# Mutating a minibinder against the Tanapox virus 134R protein

The target is the 134R protein of Tanapox virus.

Target sequence: MKLYFYCIFFYKIIVTISLNCGIEHNELNNIKNIFFKVRNVVQADDVDHNLRILTPALLNNITVSETCFFIYDMFELYLNDVFVKYTNTALKLNILKSLSSVANNFLAIFNKVKKRRVKKNNVNVLEIKKLLLIDNNCKKLFSEIDIFLTWVMAKI

Starting binder sequence: MLEKAKKLFKKLKSGKGKNLRRFAFEVLSYLIKALKNKDDDTDEVIELLKDLIGFIENNSKDDDDDDDDDDDADIIWIIYALKKILKKLEDD

The predicted pose of the binder on its target:
């Protein structure tokens, strides 16, 4: 009897720990605060207000079992593609310091959690990556950082 | 755009460029533009990237801690980005 209780209790602890994906809410809030300083400038430069990449339909279809891996792949997509391609816009808008700070915080989180990545190349992230061949979509996905981080905080 | 990146790198090596973060982003900006054009010599881009990464890594460690630095930690991602671009080019 007591042994069964311990097994169930430790299983619940393990499941609860794994559901946070190894990411702390305060780390995500720090990025949101940095991004909030430049949000208005970034969104004013976004010429297509009707286009949205991180739609509710996409985000609601991410299953519980793939949530952490989607998050890790999205961090990598921001680090390798979005921030790189946004550099010219950040120079033009004179917000290079904020881009650098956001990117450094993304990298710090990614480096901490990359050992947890047992699955890569999430299908939804690959579809988003195809959209980034168009430069305006990179600007759009950068402007959606607060949507992404808010969604992550809701899931973990 | 590759020639502009080379000129900026020469200027930095001579000690004229104080702001390593801004220089690294400007070179990255030129490299992104050059990679969109198919007229650039890939081998030259690869060699410039290797030299740039090595220079940035050596000079960020020296940390003249006296600077306002406020921005010195900001080069961590740019080094990561340059290395990712380099690896993609070498795999082609």
């Amino acid at each position: 009897m007591k042994l069964y209780f311990y097994c169930i209790f430790f299983y619940k602890i393990i499941v609860t720990i794994s559901l946070n994906c190894g990411i702390e809410h305060n780390e995500l809030n720090n990025i949101k605060n940095i991004f909030f300083k430049v949000r208005n400038v970034v969104q004013a430069d976004d010429v297509d207000h009707n286009l949205r990449i991180l739609t509710p339909a996409l985000l609601n279809n991410i299953t519980v079992s793939e949530t952490c891996f989607f998050i890790y792949d999205m961090f990598e997509l921001y680090l390798n593609d979005v921030f790189v391609k946004y550099t010219n816009t950040a120079l033009k808008l004179n917000i290079l310091k904020s881009l650098s700070s956001v990117a450094n915080n993304f990298l710090a989180i990614f480096n901490k959690v990359k050992k947890r990545r047992v699955k890569k190349n999430n299908v939804n992230v690959l579809e988003i990556k195809k959209l980034l061949l168009i430069d305006n979509n990179c600007k759009k996905l950068f402007s959606e950082i607060d949507i992404f981080l808010t969604w992550v905080m809701a899931k973990i | 755009m590759l020639e502009k990146a080379k000129k900026l790198f020469k200027k930095l090596k001579s000690g004229k460029g104080k702001n390593l973060r801004r220089f690294a982003f400007e070179v990255l900006s030129y490299l992104i533009k050059a990679l969109k054009n198919k007229d650039d010599d890939t081998d030259e881009v690869i060699e410039l990237l290797k030299d740039l990464i090595g220079f940035i890594e050596n000079n960020s460690k020296d940390d003249d801690d006296d600077d306002d630095d406020d921005d010195d930690a900001d080069i961590i991602w740019i080094i990561y980005a340059l290395k990712k671009i380099l690896k993609k080019l070498e795999d082609d």

All structures and binding outcomes here are computed predictions, untested by experiment.

## 1. I76P/I85L

What does I76P/I85L, in binder helix 4, do to the starting design?

The pair is predicted to boost binding. I76 only grazes target N104 and L107, whereas the compact proline ring rests against N104. At position 85, a faint contact with target V84 disappears. Neither mutation can be credited separately. This design becomes the template, the running best on which further mutations are made.

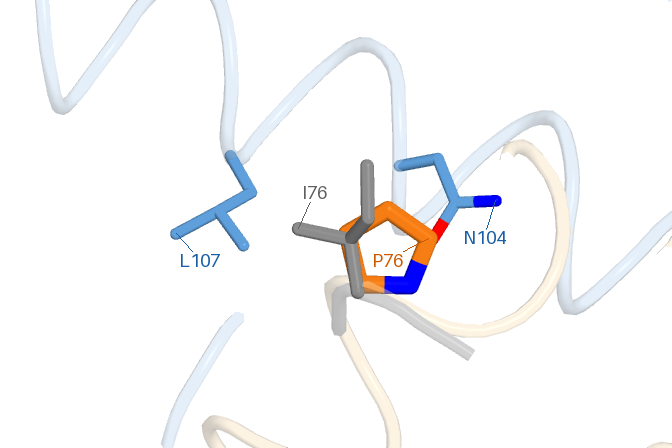
I76P beside target N104 and L107, with the old side chain gray, the new one orange and target residues blue. Each close-up shows one of several predicted models, with close polar atoms joined by dashes; the description keeps to bonds found in a majority of the models.

## 2. I32V

What happens when I32V trims a side chain in helix 2?

This mutation is predicted to boost binding and joins the template. Valine touches target V84 more lightly than isoleucine does, but binder R22 now meets target L96, and binder K33 hydrogen-bonds to target N88. The helix may settle differently, though the contact at position 32 itself does not explain the gain.

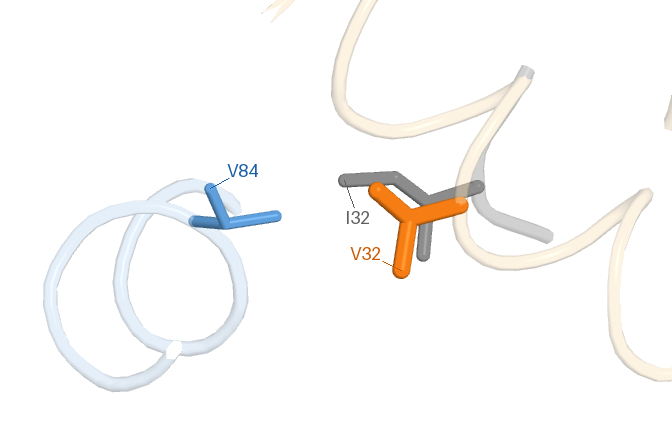
I32V next to target V84.

## 3. P76F/K84E

How does helix 4 respond to an aromatic ring and a charge reversal, P76F/K84E?

Together they are predicted to diminish binding, so the template stands. F76 lies against target L107 instead of N104, and the backbone of binder A73 gains a hydrogen bond to N104. Position 84 skims target N80 with either charge. Added bulk or the new acid could be responsible, but the contacts do not say which.

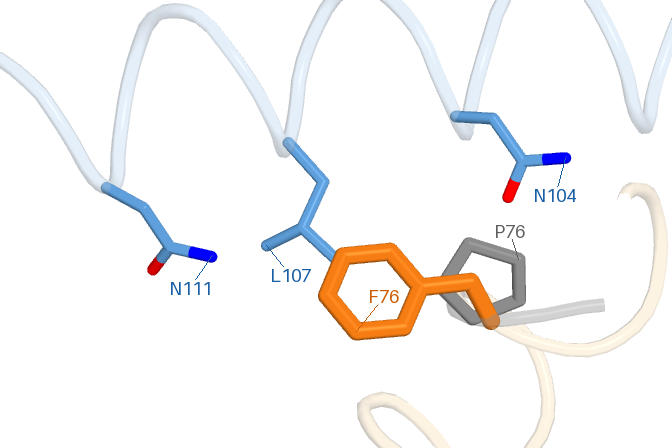
P76F with target N104, L107 and N111.

## 4. I56L/P76T/I78L

What comes of I56L/P76T/I78L, spanning helices 3 and 4?

The combination is predicted to boost binding, and all three mutations carry forward. Positions 56 and 78 have no lasting target contact before or after. T76 only brushes target N104 and L107, and binder F25 loses its packing with target L99. These contacts leave the gain unexplained; an effect within the binder's own fold is possible.

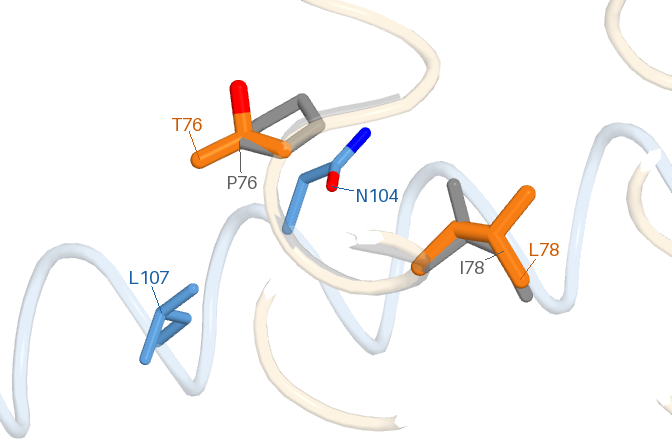
P76T and I78L, with target N104 and L107.

## 5. R21M/E26W

How does R21M/E26W fare, replacing two charges in helix 2 with hydrophobic side chains?

It is predicted to diminish binding and is dropped. Position 21 still leans on target K97, and position 26 on target L91. The greasier side chains find no new partners, so the design may give up favorable surface charges for little return.

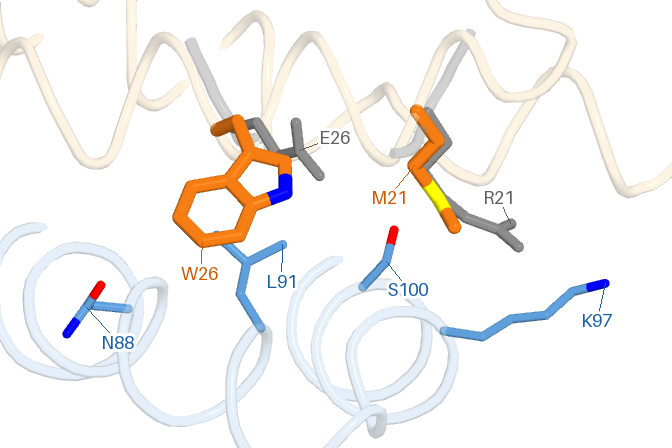
R21M and E26W near target N88, L91, K97 and S100.

## 6. L28S

What follows when L28S puts a small polar residue into helix 2?

Serine here is predicted to diminish binding, so L28 stays. A marginal contact with target T87 vanishes, and over in helix 4, binder Y80 stops packing against target L79. That distant change suggests the leucine helps hold the binder's helices in position.

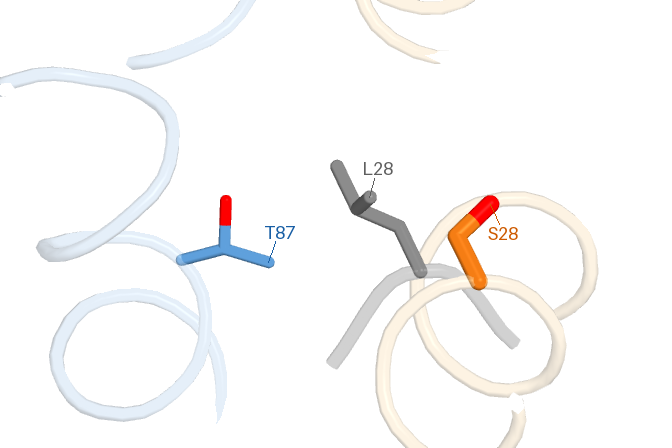
L28S alongside target T87.

## 7. F25L/W77Y/K84M

What is the effect of F25L/W77Y/K84M, across helices 2 and 4?

This set is predicted to diminish binding sharply and is discarded. In the template, F25 sits against target T87, L96 and S100, and K84 against target N80. Binder W77 nestles among target F83, V84, A103 and N104 and hydrogen-bonds to the backbone of L79. The mutant cannot be placed reliably, so its contacts are unknown. Tyrosine may lack the shape to replace tryptophan, but its share of the loss is not isolated.

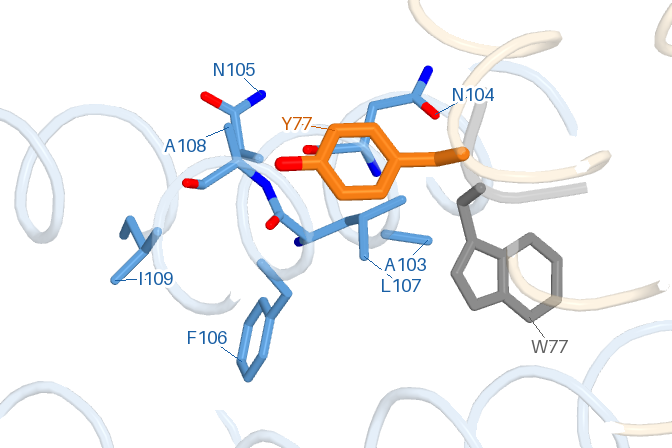
W77Y laid onto the template's pose, near target residues including A103, N104 and L107.

## 8. F25L

What does F25L do alone?

Even by itself, it is predicted to diminish binding greatly, and the template keeps F25. Leucine retains target L96 and picks up L91, but loses T87 and S100. The binder shifts: its R22, A73 and W77 find new partners, while its E26 leaves target L91 and its S29 loses the hydrogen bond to target N88. The broad phenyl ring probably helps set how the binder sits.

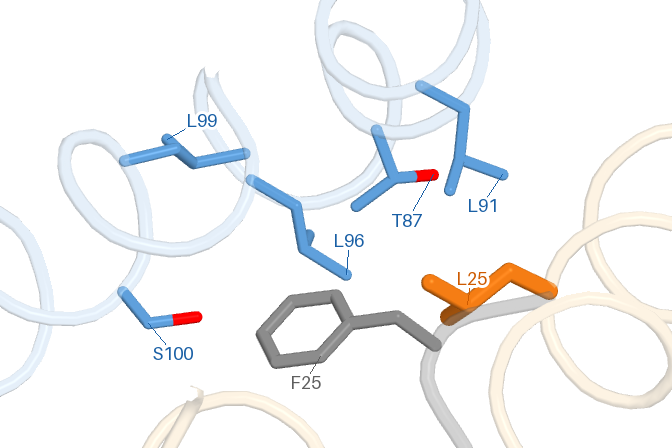
F25L among target T87, L91, L96, L99 and S100.

## 9. K33S/K88R

Does replacing two binder lysines, K33S/K88R, make a difference?

Predicted binding stays about the same, and neither mutation is kept. In helix 2, serine gives up the hydrogen bond and packing that K33 makes with target N88, suggesting these are dispensable. Binder position 88, in helix 4, has no stable target contact either way.

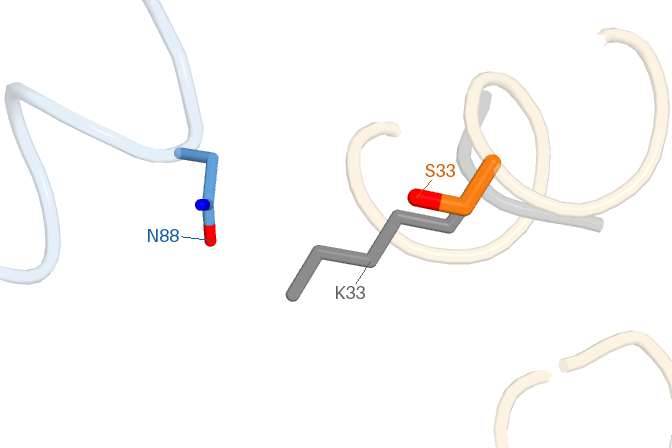
K33S beside target N88.

## 10. S29I/K84Y

Where does S29I/K84Y, in helices 2 and 4, leave the design?

The pair is predicted to leave binding essentially unchanged, so the template remains. I29 trades serine's hydrogen bond to target N88 for packing against T87, N88 and L91. Y84 rests on target N80, as lysine does. Binder R22 moves from target L96 to L91, and binder K33 loses its hydrogen bond to N88. Gains and losses may cancel.

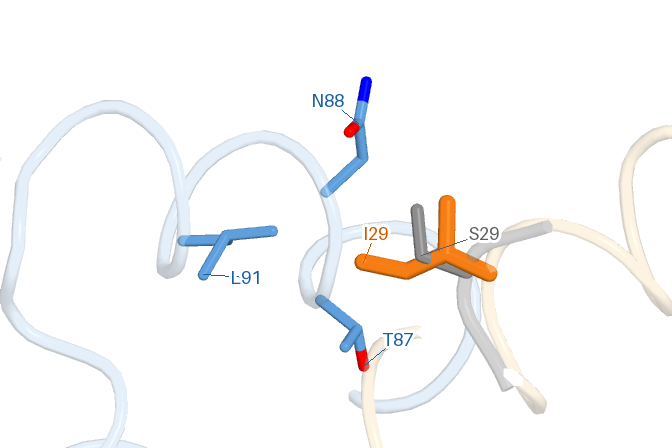
S29I with target T87, N88 and L91.

## 11. F25W/Y80W/A81P

How do two tryptophans and a proline, F25W/Y80W/A81P, affect helices 2 and 4?

They are predicted to diminish binding severely and are not adopted. No dependable bound arrangement emerges. In the template, F25 meets target T87, L96 and S100; Y80 lies against target L79, N80 and L107, hydrogen-bonding to N80; and A81 grazes target V84. Larger rings may not fit, and proline, lacking a backbone NH, may disrupt the middle of helix 4. These possibilities cannot be separated.

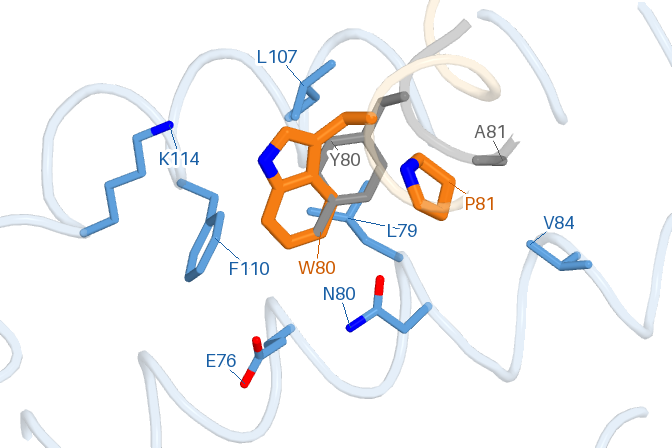
Y80W and A81P near target residues including L79, N80, V84 and L107.

## 12. K88E

What does the charge reversal K88E do near the end of helix 4?

It has little effect on predicted binding and is left out. Neither side chain engages the target steadily, although binder R22 gains contact with target L91. Together with design 9, this suggests that charge at this position matters little.

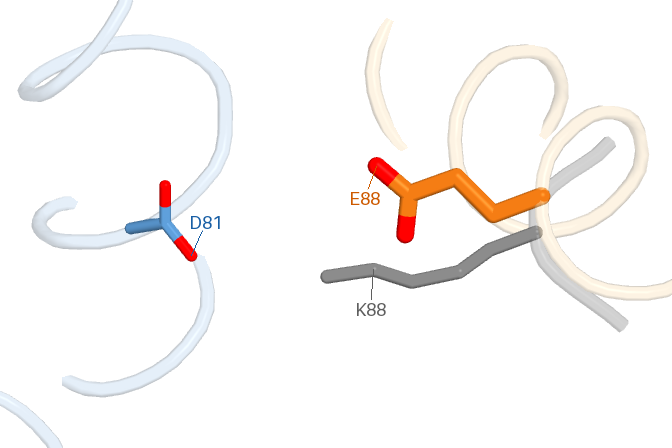
K88E shown with target D81.

## 13. I75V

Does shortening a helix 4 side chain with I75V matter?

Binding is predicted to hold roughly level, and the template retains I75. Both residues make only glancing contact with target N104, so the missing methyl group probably contributes little to the interface.

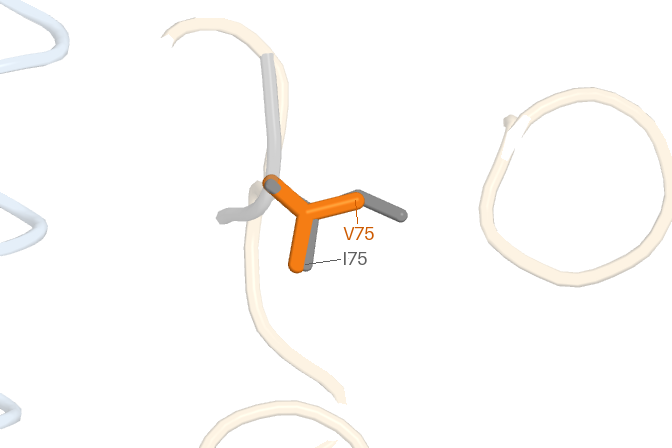
I75V, with no target residue close enough to be drawn.

## 14. S29V

What results from S29V in helix 2?

Valine is predicted to boost binding and enters the template. It packs against target T87 and N88, and binder R22 gains contact with target L91. The hydrogen bonds to N88 from binder positions 29 and 33 are lost, so compact nonpolar packing appears to be worth more here. Isoleucine brings no gain in design 10, perhaps because it is larger, although the accompanying K84Y clouds that comparison.

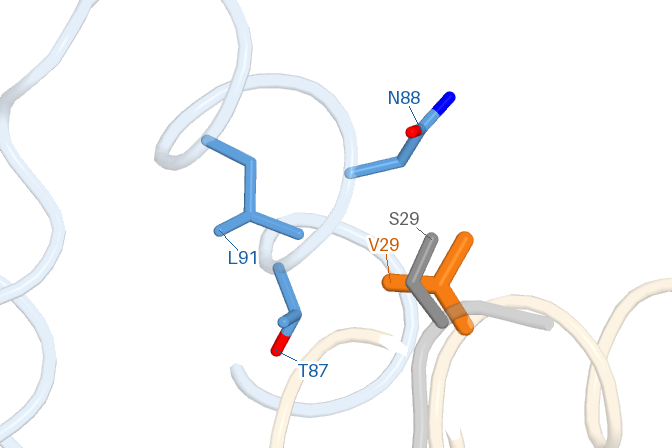
S29V beside target T87, N88 and L91.

## 15. K36E

How does the design respond when K36E reverses a charge in helix 2?

Predicted binding is about the same, and K36 stays. Its salt bridge with target D135 gives way to neighboring negative charges, normally an unfavorable exchange. The contacts do not explain this tolerance, though water may screen the charges.

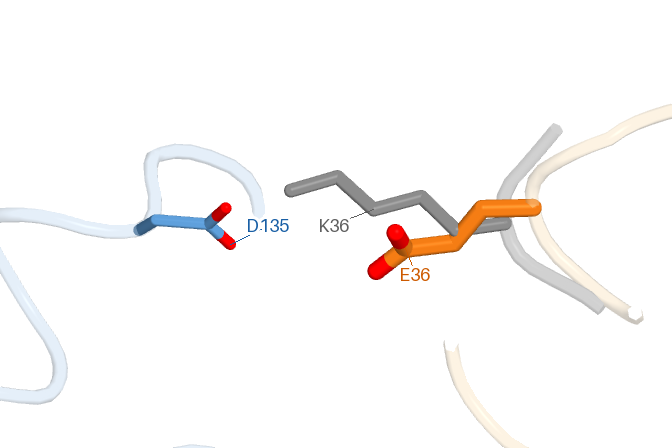
K36E next to target D135.

## 16. V32I

What happens when V32I restores the starting residue in helix 2?

The reversal is predicted neither to boost nor to diminish binding appreciably, so V32 remains. Isoleucine regains fuller contact with target V84 without evident benefit. Valine's advantage in design 2 may therefore depend on the rest of the sequence, which has since changed.

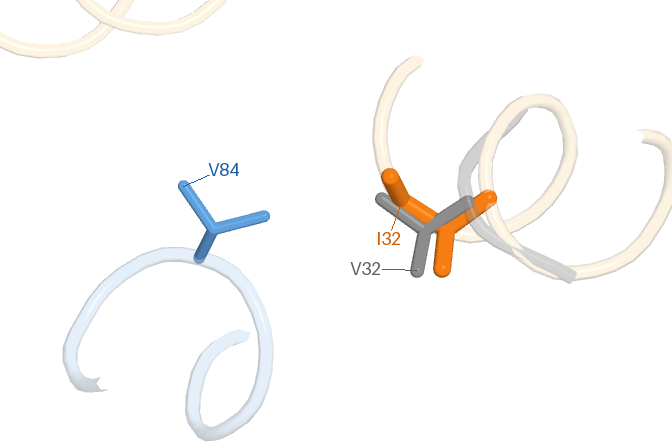
V32I alongside target V84.

## What this target wants from a binder

Design 14 is the best overall. Its mutations, S29V/I32V/I56L/I76T/I78L/I85L, are together predicted to boost binding greatly over the start, and its interface is modelled with confidence.

Final binder sequence: MLEKAKKLFKKLKSGKGKNLRRFAFEVLVYLVKALKNKDDDTDEVIELLKDLIGFLENNSKDDDDDDDDDDDADITWLIYALKKLLKKLEDD

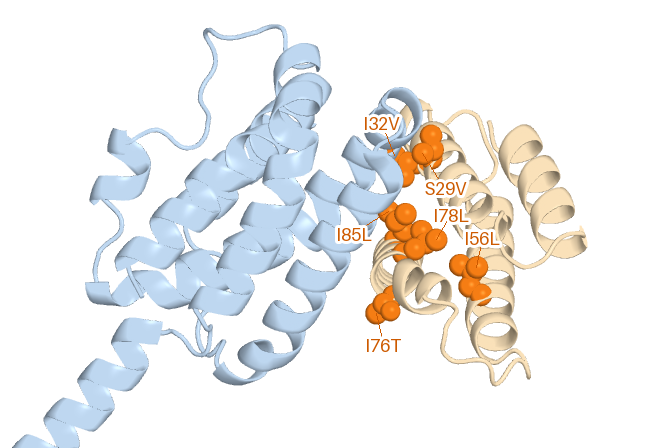
The final complex, with the target pale blue, the binder pale orange and side chains that differ from the start as orange spheres.

The predictions favor an interface built on aromatic residues in helices 2 and 4. The clearest case is phenylalanine at binder position 25, against target T87 and L96. W77 combines broad packing on target F83, V84, A103 and N104 with hydrogen bonding, and Y80 does likewise around target L79, N80 and L107. Both look worth keeping, although neither is mutated alone.

Around these, the predictions favor valine at binder position 29, facing target T87 and N88, and a supporting leucine at 28. Binder R22 and E26 cover target L91, while the backbone of binder D74 hydrogen-bonds to target S100 and N104. A compact residue may suit position 76, though that evidence comes only from combined mutations. Binder positions 33, 36, 75 and 88 tolerate the substitutions tried, even when a hydrogen bond or salt bridge is lost.

The predictions argue against leucine at 25 and serine at 28. More tentatively, they disfavor reshaping W77 or Y80, placing proline at 81, pairing a bulky residue at 76 with an acid at 84, and making positions 21 and 26 hydrophobic together.